Client: What surface of the target does this nanobody cover?

Consultant: It covers strands and neighbouring loops of a DUF1801 domain-containing protein from Macrococcus, a surface mixing aromatic side chains with lysines and acidic residues.

Client: Here is the target: MNQETVYMDEFVSKLCDDKRTQFQQLYQLFKETSGYEGVLWGPSMVGFGEYHYEIDEKFEGDAPLVAFAIKKNKISLYLAPDNDERDVLLKSLGKHTVGKTCVYINQIEDIDTEVLKALIKSTMQYLKKKYQKT

And here is the starting binder: QVQLQESGGGLVQAGGSLRLSCAVSGSTDLIDIIDWYRQAPGKQRELVASLLDGVLAAYADSVKGRFTITRDNAKNTVYLQMNSLKPEDTAVYYCHARSDLIYTEEGDLEYWGQGTQVTVSS

Co-folded model of the target and the binder:
Amino acid sequence: MNQETVYMDEFVSKLCDDKRTQFQQLYQLFKETSGYEGVLWGPSMVGFGEYHYEIDEKFEGDAPLVAFAIKKNKISLYLAPDNDERDVLLKSLGKHTVGKTCVYINQIEDIDTEVLKALIKSTMQYLKKKYQKT
Amino acid sequence: QVQLQESGGGLVQAGGSLRLSCAVSGSTDLIDIIDWYRQAPGKQRELVASLLDGVLAAYADSVKGRFTITRDNAKNTVYLQMNSLKPEDTAVYYCHARSDLIYTEEGDLEYWGQGTQVTVSS
């Protein structure tokens, strides 16, 4: 689960100016769009919300509904990959690379933030429908 | 370009504990996922635990509740804490590192450690 959730302010204070600006913009965008406060999941992943997933009844774990991480050379966006609406929205996002799990961008200025907001909403709706059924 | 060095294996009695270590060095910015696999004699190598970005862990049902995967960011080392060990856990344990990137013409990036033997006596 969360291993280092108590150090958000200290983490932010140690970022260089460019990365701190990217962090603050992404944090506000994710917070306002998701409705959750961000929580550090380990050293650099800022997660919003939480769900429990199971894969074929063989693997399971916990994850945030959506998250971002600012890394040395990229920004990772944690937007669940098995959502058909995500693939449609990504076509309008701007410059990005798609991984098996994450979407990667270089900087927030390269993308349309309204599309990112739509991606966040879509991901949360998809995961709640898939994993929070009655 | 990425080197993985496992340690911490050995002989232990059933019910005991061991902590395996995987030290990761080299061009680590290309690595998103660290896994532990194991291979028992006469069996295929199987995934035991996975750690995405040092924080999102998943476990095989056979080890859930007994094994914990974590990362020490300061040492760039991934651990597998193995508790309540059973003879069935006897295997060579391998550290595995991989990228999250989708297949390209340049091929997938993955790396394996040399393995460390874990033997659980009854």

Consultant: Numbering runs sequentially along each chain, with no antibody scheme. All structures and outcomes here are computational estimates, not measurements. Each mutant is made from, and compared with, the best binder so far, the incumbent.

Client: Take p.Tyr59Ile in CDR2. The tyrosine only grazes target Lys58, Phe59 and Glu60.

Consultant: The mutant is about level by the score, so the incumbent stays. Isoleucine grazes the same residues, and contacts shift elsewhere in CDR2 with no net benefit.

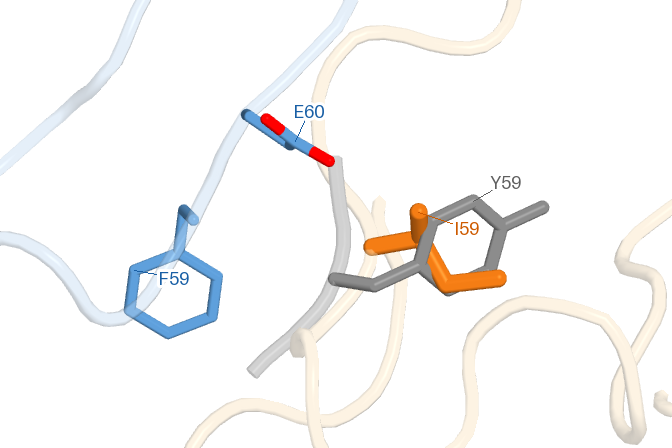
The p.Tyr59Ile site, with the old side chain gray, the new one orange, and target Phe59 and Glu60 blue. In every panel, a dashed line is a polar contact in that particular model; the text counts only contacts that most of the models share.

Client: What about p.Asp100Asn in CDR3? The aspartate nestles against target Gly99, Lys100, Thr101 and Tyr104, hydrogen-bonding to the backbone from Lys100 to Cys102 and to the Thr101 and Tyr104 side chains.

Consultant: It is far inferior by the score, and no reliable binding pose emerges. Asparagine is similar in size, so the likely problem is losing the charge and turning a hydrogen-bond acceptor into a donor.

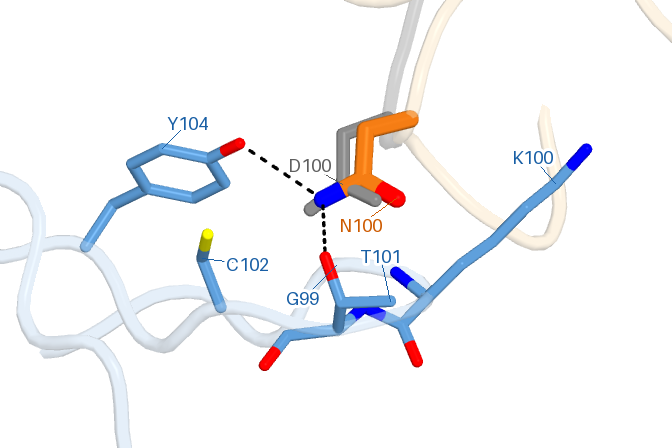
The p.Asp100Asn site with target Gly99 to Cys102 and Tyr104.

Client: And p.Ile102Leu? The isoleucine rests on target Gly99 and Lys100.

Consultant: The score is essentially unchanged, and the mutation is not kept. Leucine also reaches target Val98, apparently too little to matter here.

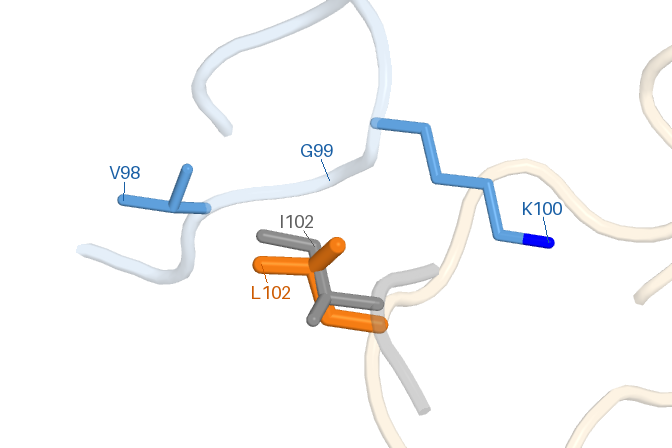
The p.Ile102Leu site with target Val98, Gly99 and Lys100.

Client: How does p.Ala58Thr fare? The alanine hardly reaches target Tyr53, Phe59 and Glu60.

Consultant: It is superior by the score and becomes the incumbent. Threonine lies against target Tyr53 and hydrogen-bonds to it. The backbone of binder Ala57 bonds to that tyrosine too, while binder Val55 leaves target Gly42. The added hydroxyl probably helps anchor CDR2.

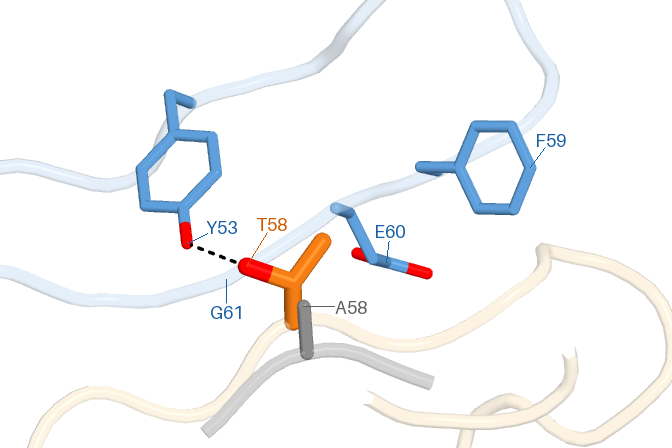
The p.Ala58Thr site with target Tyr53, Phe59 and Glu60.

Client: Consider p.Asp53Glu with p.Val55Pro. The aspartate forms a salt bridge with target Lys71 and a hydrogen bond with Tyr78; the valine contacts target Trp41 and Met45.

Consultant: By the score, this pair is far inferior. Glutamate keeps both polar links, but proline makes no lasting contact, and binder Ala57 loses its backbone bond. Proline may distort the loop, though neither mutation is isolated.

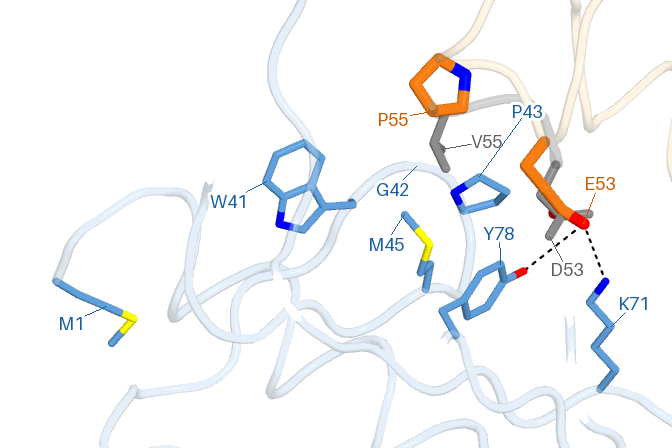
The p.Asp53Glu and p.Val55Pro sites with target Trp41, Met45, Lys71 and Tyr78.

Client: What if that valine, against target Trp41 and Met45, changes through p.Val55Asn?

Consultant: The result is inferior by the score. Asparagine hydrogen-bonds to target Ser44 and the backbone of Ser44 and Met45, but binder Leu56 leaves target Trp41 and Ala63, and binder Ala57 loses its bond. Despite some gains nearby, the new bonds seem to draw CDR2 out of position.

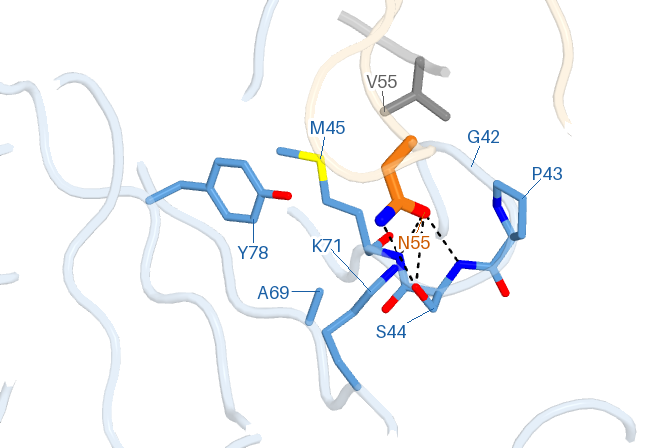
The p.Val55Asn site with target Gly42 to Met45.

Client: Suppose p.Tyr59Ile and p.Ile102Leu come together. Binder Tyr59 now shares a backbone hydrogen bond with target Glu60, and binder Ile102 rests on target Gly99 and Lys100.

Consultant: This mutant is superior by the score, and both mutations join Thr58 in the incumbent. The backbone bond persists, and leucine adds target Val98. Each was neutral alone in the starting binder; the contacts do not explain whether their pairing or the Thr58 background makes the difference.

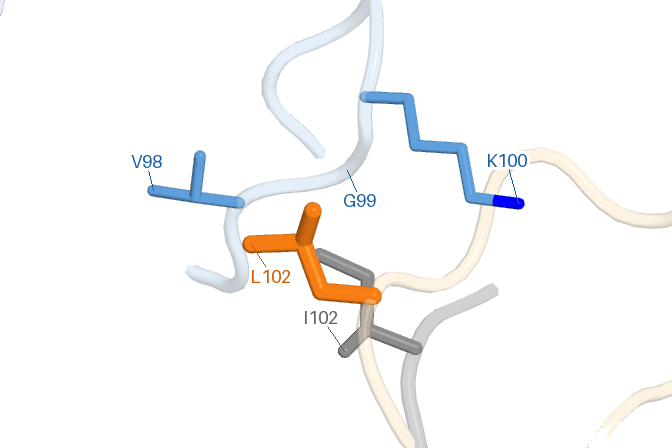
The p.Ile102Leu site beside target Val98, Gly99 and Lys100.

Client: What of p.Thr58Ala with p.Arg98Ser? The threonine bonds to target Tyr53 and touches Phe59; the arginine has no consistent target partner.

Consultant: That is far inferior by the score. Alanine keeps target Phe59 but loses the Tyr53 bond, and binder Leu56 slips off target Trp41, Met45 and Ala63. Losing the hydroxyl plausibly contributes, but the arginine could matter indirectly.

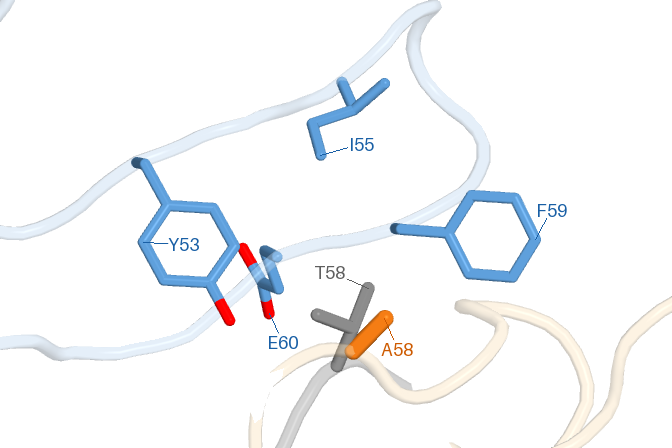
The p.Thr58Ala site with target Tyr53, Ile55, Phe59 and Glu60.

Client: And p.Ala57Tyr? The alanine bonds through its backbone to target Tyr53.

Consultant: It roughly ties by the score, so alanine stays. Tyrosine preserves that bond, lies over target Gly61 and Asp62, and hydrogen-bonds to the latter. Extra contacts need not improve predicted binding.

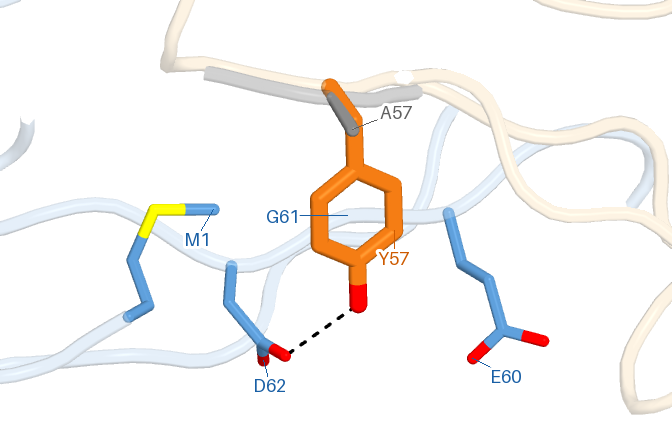
The p.Ala57Tyr site with target Glu60, Gly61 and Asp62.

Client: How about p.Val55Ser? The valine currently touches target Trp41, Gly42 and Met45.

Consultant: Superior by the score, it becomes the incumbent. Serine still contacts target Trp41 and Met45 and adds a hydrogen bond to the Trp41 backbone. Unlike asparagine, it seems small enough to bond without displacing binder Leu56.

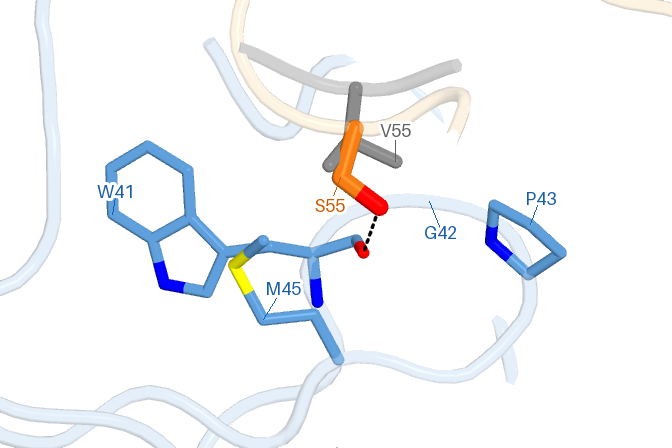
The p.Val55Ser site with target Trp41, Gly42, Pro43 and Met45.

Client: Take p.Leu101His, where the leucine leans on target Tyr104.

Consultant: The two are comparable by the score, and leucine stays. Histidine keeps that contact and hydrogen-bonds to target Lys74, while binder Asp100 loses its packing against target Tyr104. Gain and loss may cancel.

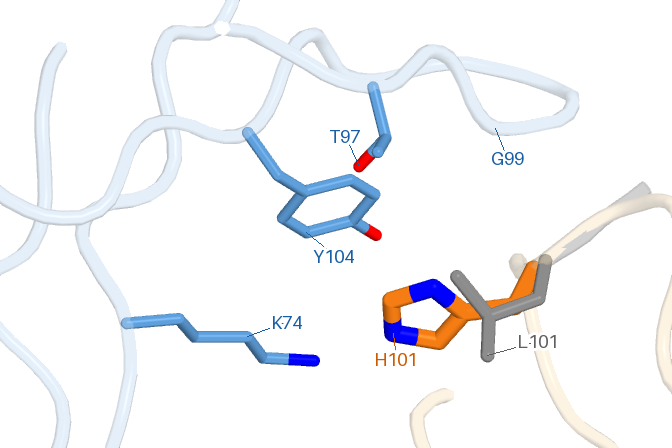
The p.Leu101His site with target Lys74 and Tyr104.

Client: What happens with p.Leu56Ile plus p.Asp100Ile? The leucine sits among target Trp41, Met45, Ala63 and Pro64; the aspartate bonds to target Lys100 through Cys102 and Tyr104.

Consultant: The mutant is far inferior by the score and cannot be placed with confidence. Isoleucine cannot reproduce aspartate's side-chain hydrogen bonds, a likely cause, although the change at binder position 56 may also hurt.

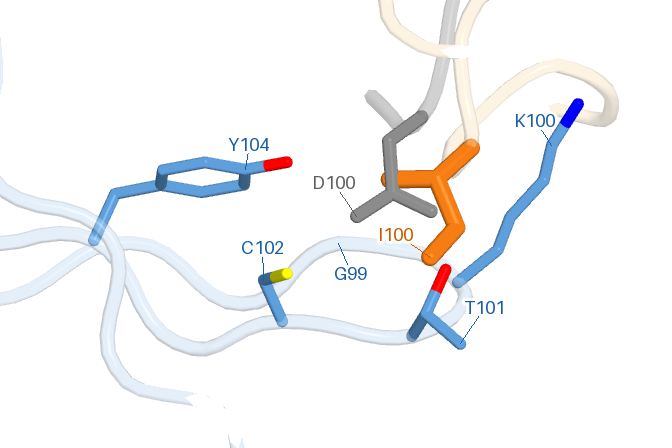
The p.Asp100Ile mutation laid onto the incumbent's pose, with target Gly99 to Cys102 and Tyr104.

Client: And p.Leu52Pro with p.Ser99Asn? The leucine meets target Tyr78, and the serine just brushes target Lys100.

Consultant: By the score it is far inferior, with no dependable pose. Proline removes a backbone hydrogen-bond donor and might deform CDR2, but its effect cannot be separated from the asparagine's.

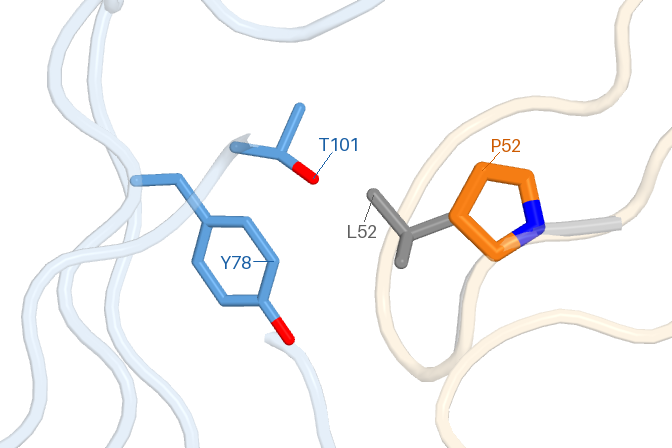
The p.Leu52Pro mutation laid onto the incumbent's pose, with target Tyr78 and Thr101.

Client: Consider p.Asp29Glu with p.Asp100Asn. Binder Asp29, in CDR1, skims target Lys72 and Asn73; binder Asp100 holds the loop around target Thr101.

Consultant: This pair is far inferior by the score, and its placement is uncertain. The asparagine alone had that effect in the starting binder, so it probably suffices here.

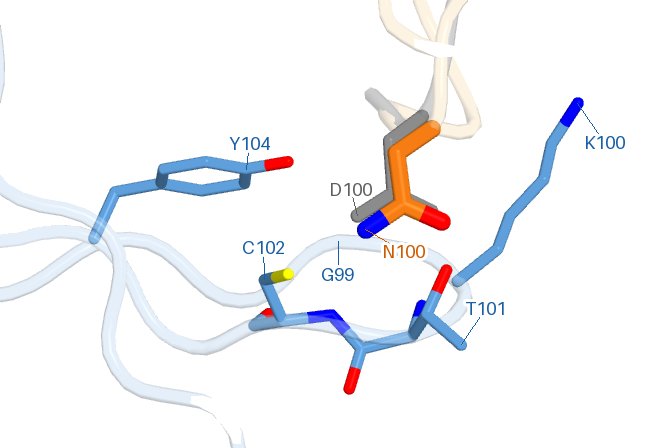
The p.Asp100Asn mutation laid onto the incumbent's pose, with target Gly99 to Cys102 and Tyr104.

Client: What about p.Asp32Asn with p.Leu101Lys? The aspartate forms a salt bridge with target Lys74, and the leucine contacts target Tyr104.

Consultant: It is about even by the score, leaving the incumbent in place. The bridge disappears, asparagine merely brushes target Tyr104, and the new lysine sits near the like charge of target Lys74. These changes look unfavorable, so the tie suggests neither original contact is essential.

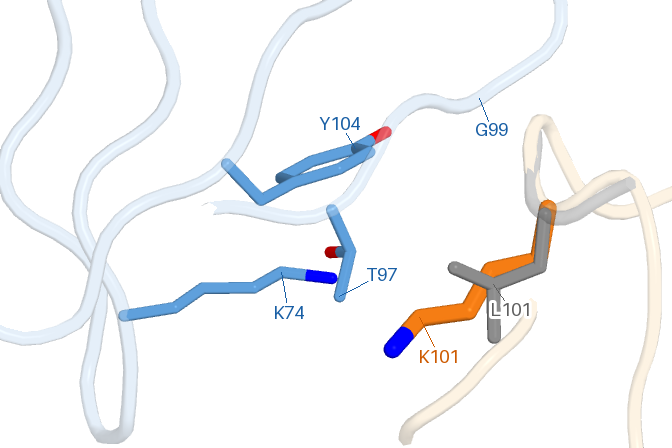
The p.Leu101Lys site with target Lys74 and Tyr104.

Client: And p.Asp29Val with p.Leu101Arg? The aspartate skims target Lys72 and Asn73, while the leucine leans on target Tyr104.

Consultant: That mutant is far inferior by the score and yields no trustworthy pose. The old contacts do not explain it. Valine might alter CDR1, or arginine might fit poorly where histidine and lysine are tolerated.

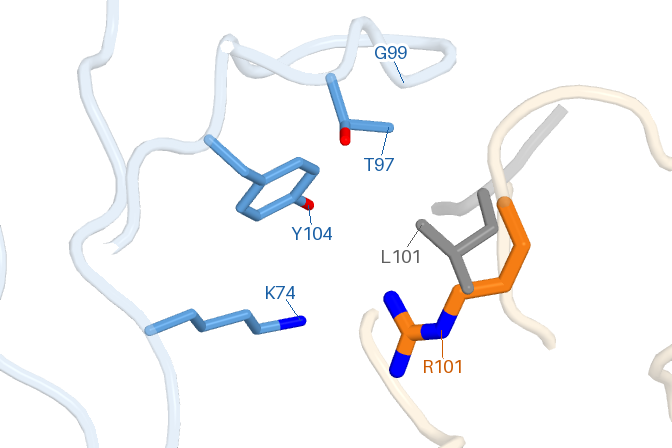
The p.Leu101Arg mutation laid onto the incumbent's pose, with target Lys74 and Tyr104.

Client: How does p.Asp100Gln fare, given the aspartate's bonds to target Lys100 through Cys102 and Tyr104?

Consultant: It is far inferior by the score, with no convincing complex. Glutamine is neutral and longer; together with asparagine and isoleucine, it suggests that this target loop needs a short, charged acceptor.

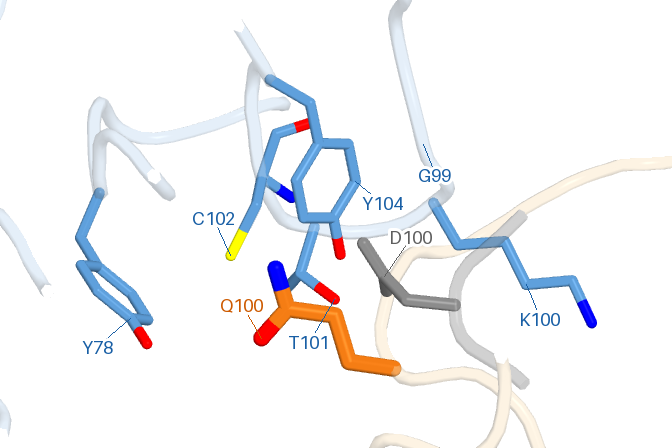
The p.Asp100Gln mutation laid onto the incumbent's pose, with target Gly99 to Cys102 and Tyr104.

Client: And p.Leu56Ala? The leucine nestles among target Trp41, Met45, Ala63 and Pro64.

Consultant: Alanine is far inferior by the score, leaving the pose unresolved. A methyl group is probably too small to fill that hydrophobic patch.

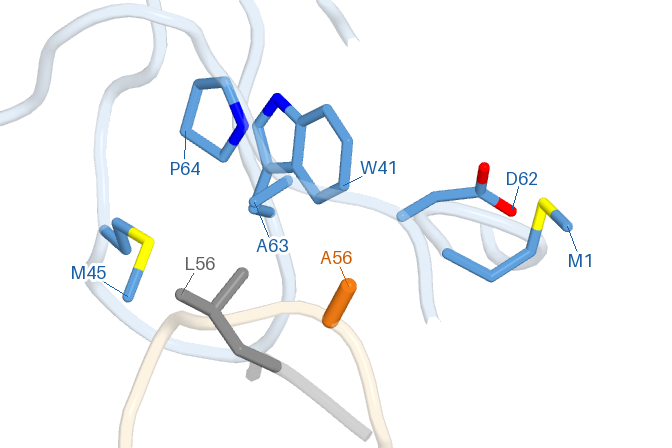
The p.Leu56Ala mutation laid onto the incumbent's pose, with target Trp41, Met45, Ala63 and Pro64.

Client: Which design is best overall?

Consultant: The one carrying p.Val55Ser, p.Ala58Thr, p.Tyr59Ile and p.Ile102Leu. It is far superior to the start by the score, with a moderately confident predicted interface. Its sequence is: QVQLQESGGGLVQAGGSLRLSCAVSGSTDLIDIIDWYRQAPGKQRELVASLLDGSLATIADSVKGRFTITRDNAKNTVYLQMNSLKPEDTAVYYCHARSDLLYTEEGDLEYWGQGTQVTVSS

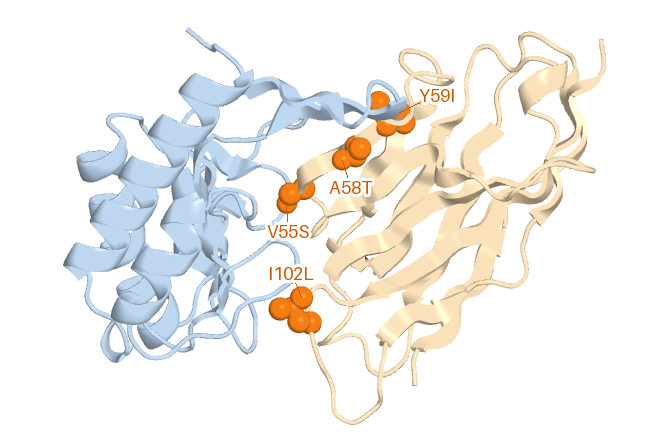
The whole final complex, target pale blue and binder pale orange, with side chains that differ from the start as orange spheres.

Client: So what does this target want from a binder?

Consultant: The predictions favor two anchors: binder Asp100, whose carboxylate engages the loop around target Thr101, and binder Leu56, whose hydrophobic bulk covers target Trp41, Met45, Ala63 and Pro64. They also favor small hydroxyl side chains in CDR2, with Ser55 bonding to the backbone of target Trp41 and Thr58 to target Tyr53. Binder Ile59 and Leu102 help as a pair alongside Thr58. Binder Asp53 keeps its links to target Lys71 and Tyr78, though no mutant isolates their value.

The predictions argue against replacing binder Asp100, shrinking Leu56 or putting asparagine at 55. Prolines in CDR2 are suspect, but appear only in double mutants. Added hydrogen bonds from binder positions 57 and 101 bring no clear predicted gain, so a new contact is no guarantee, and it should leave both anchors seated.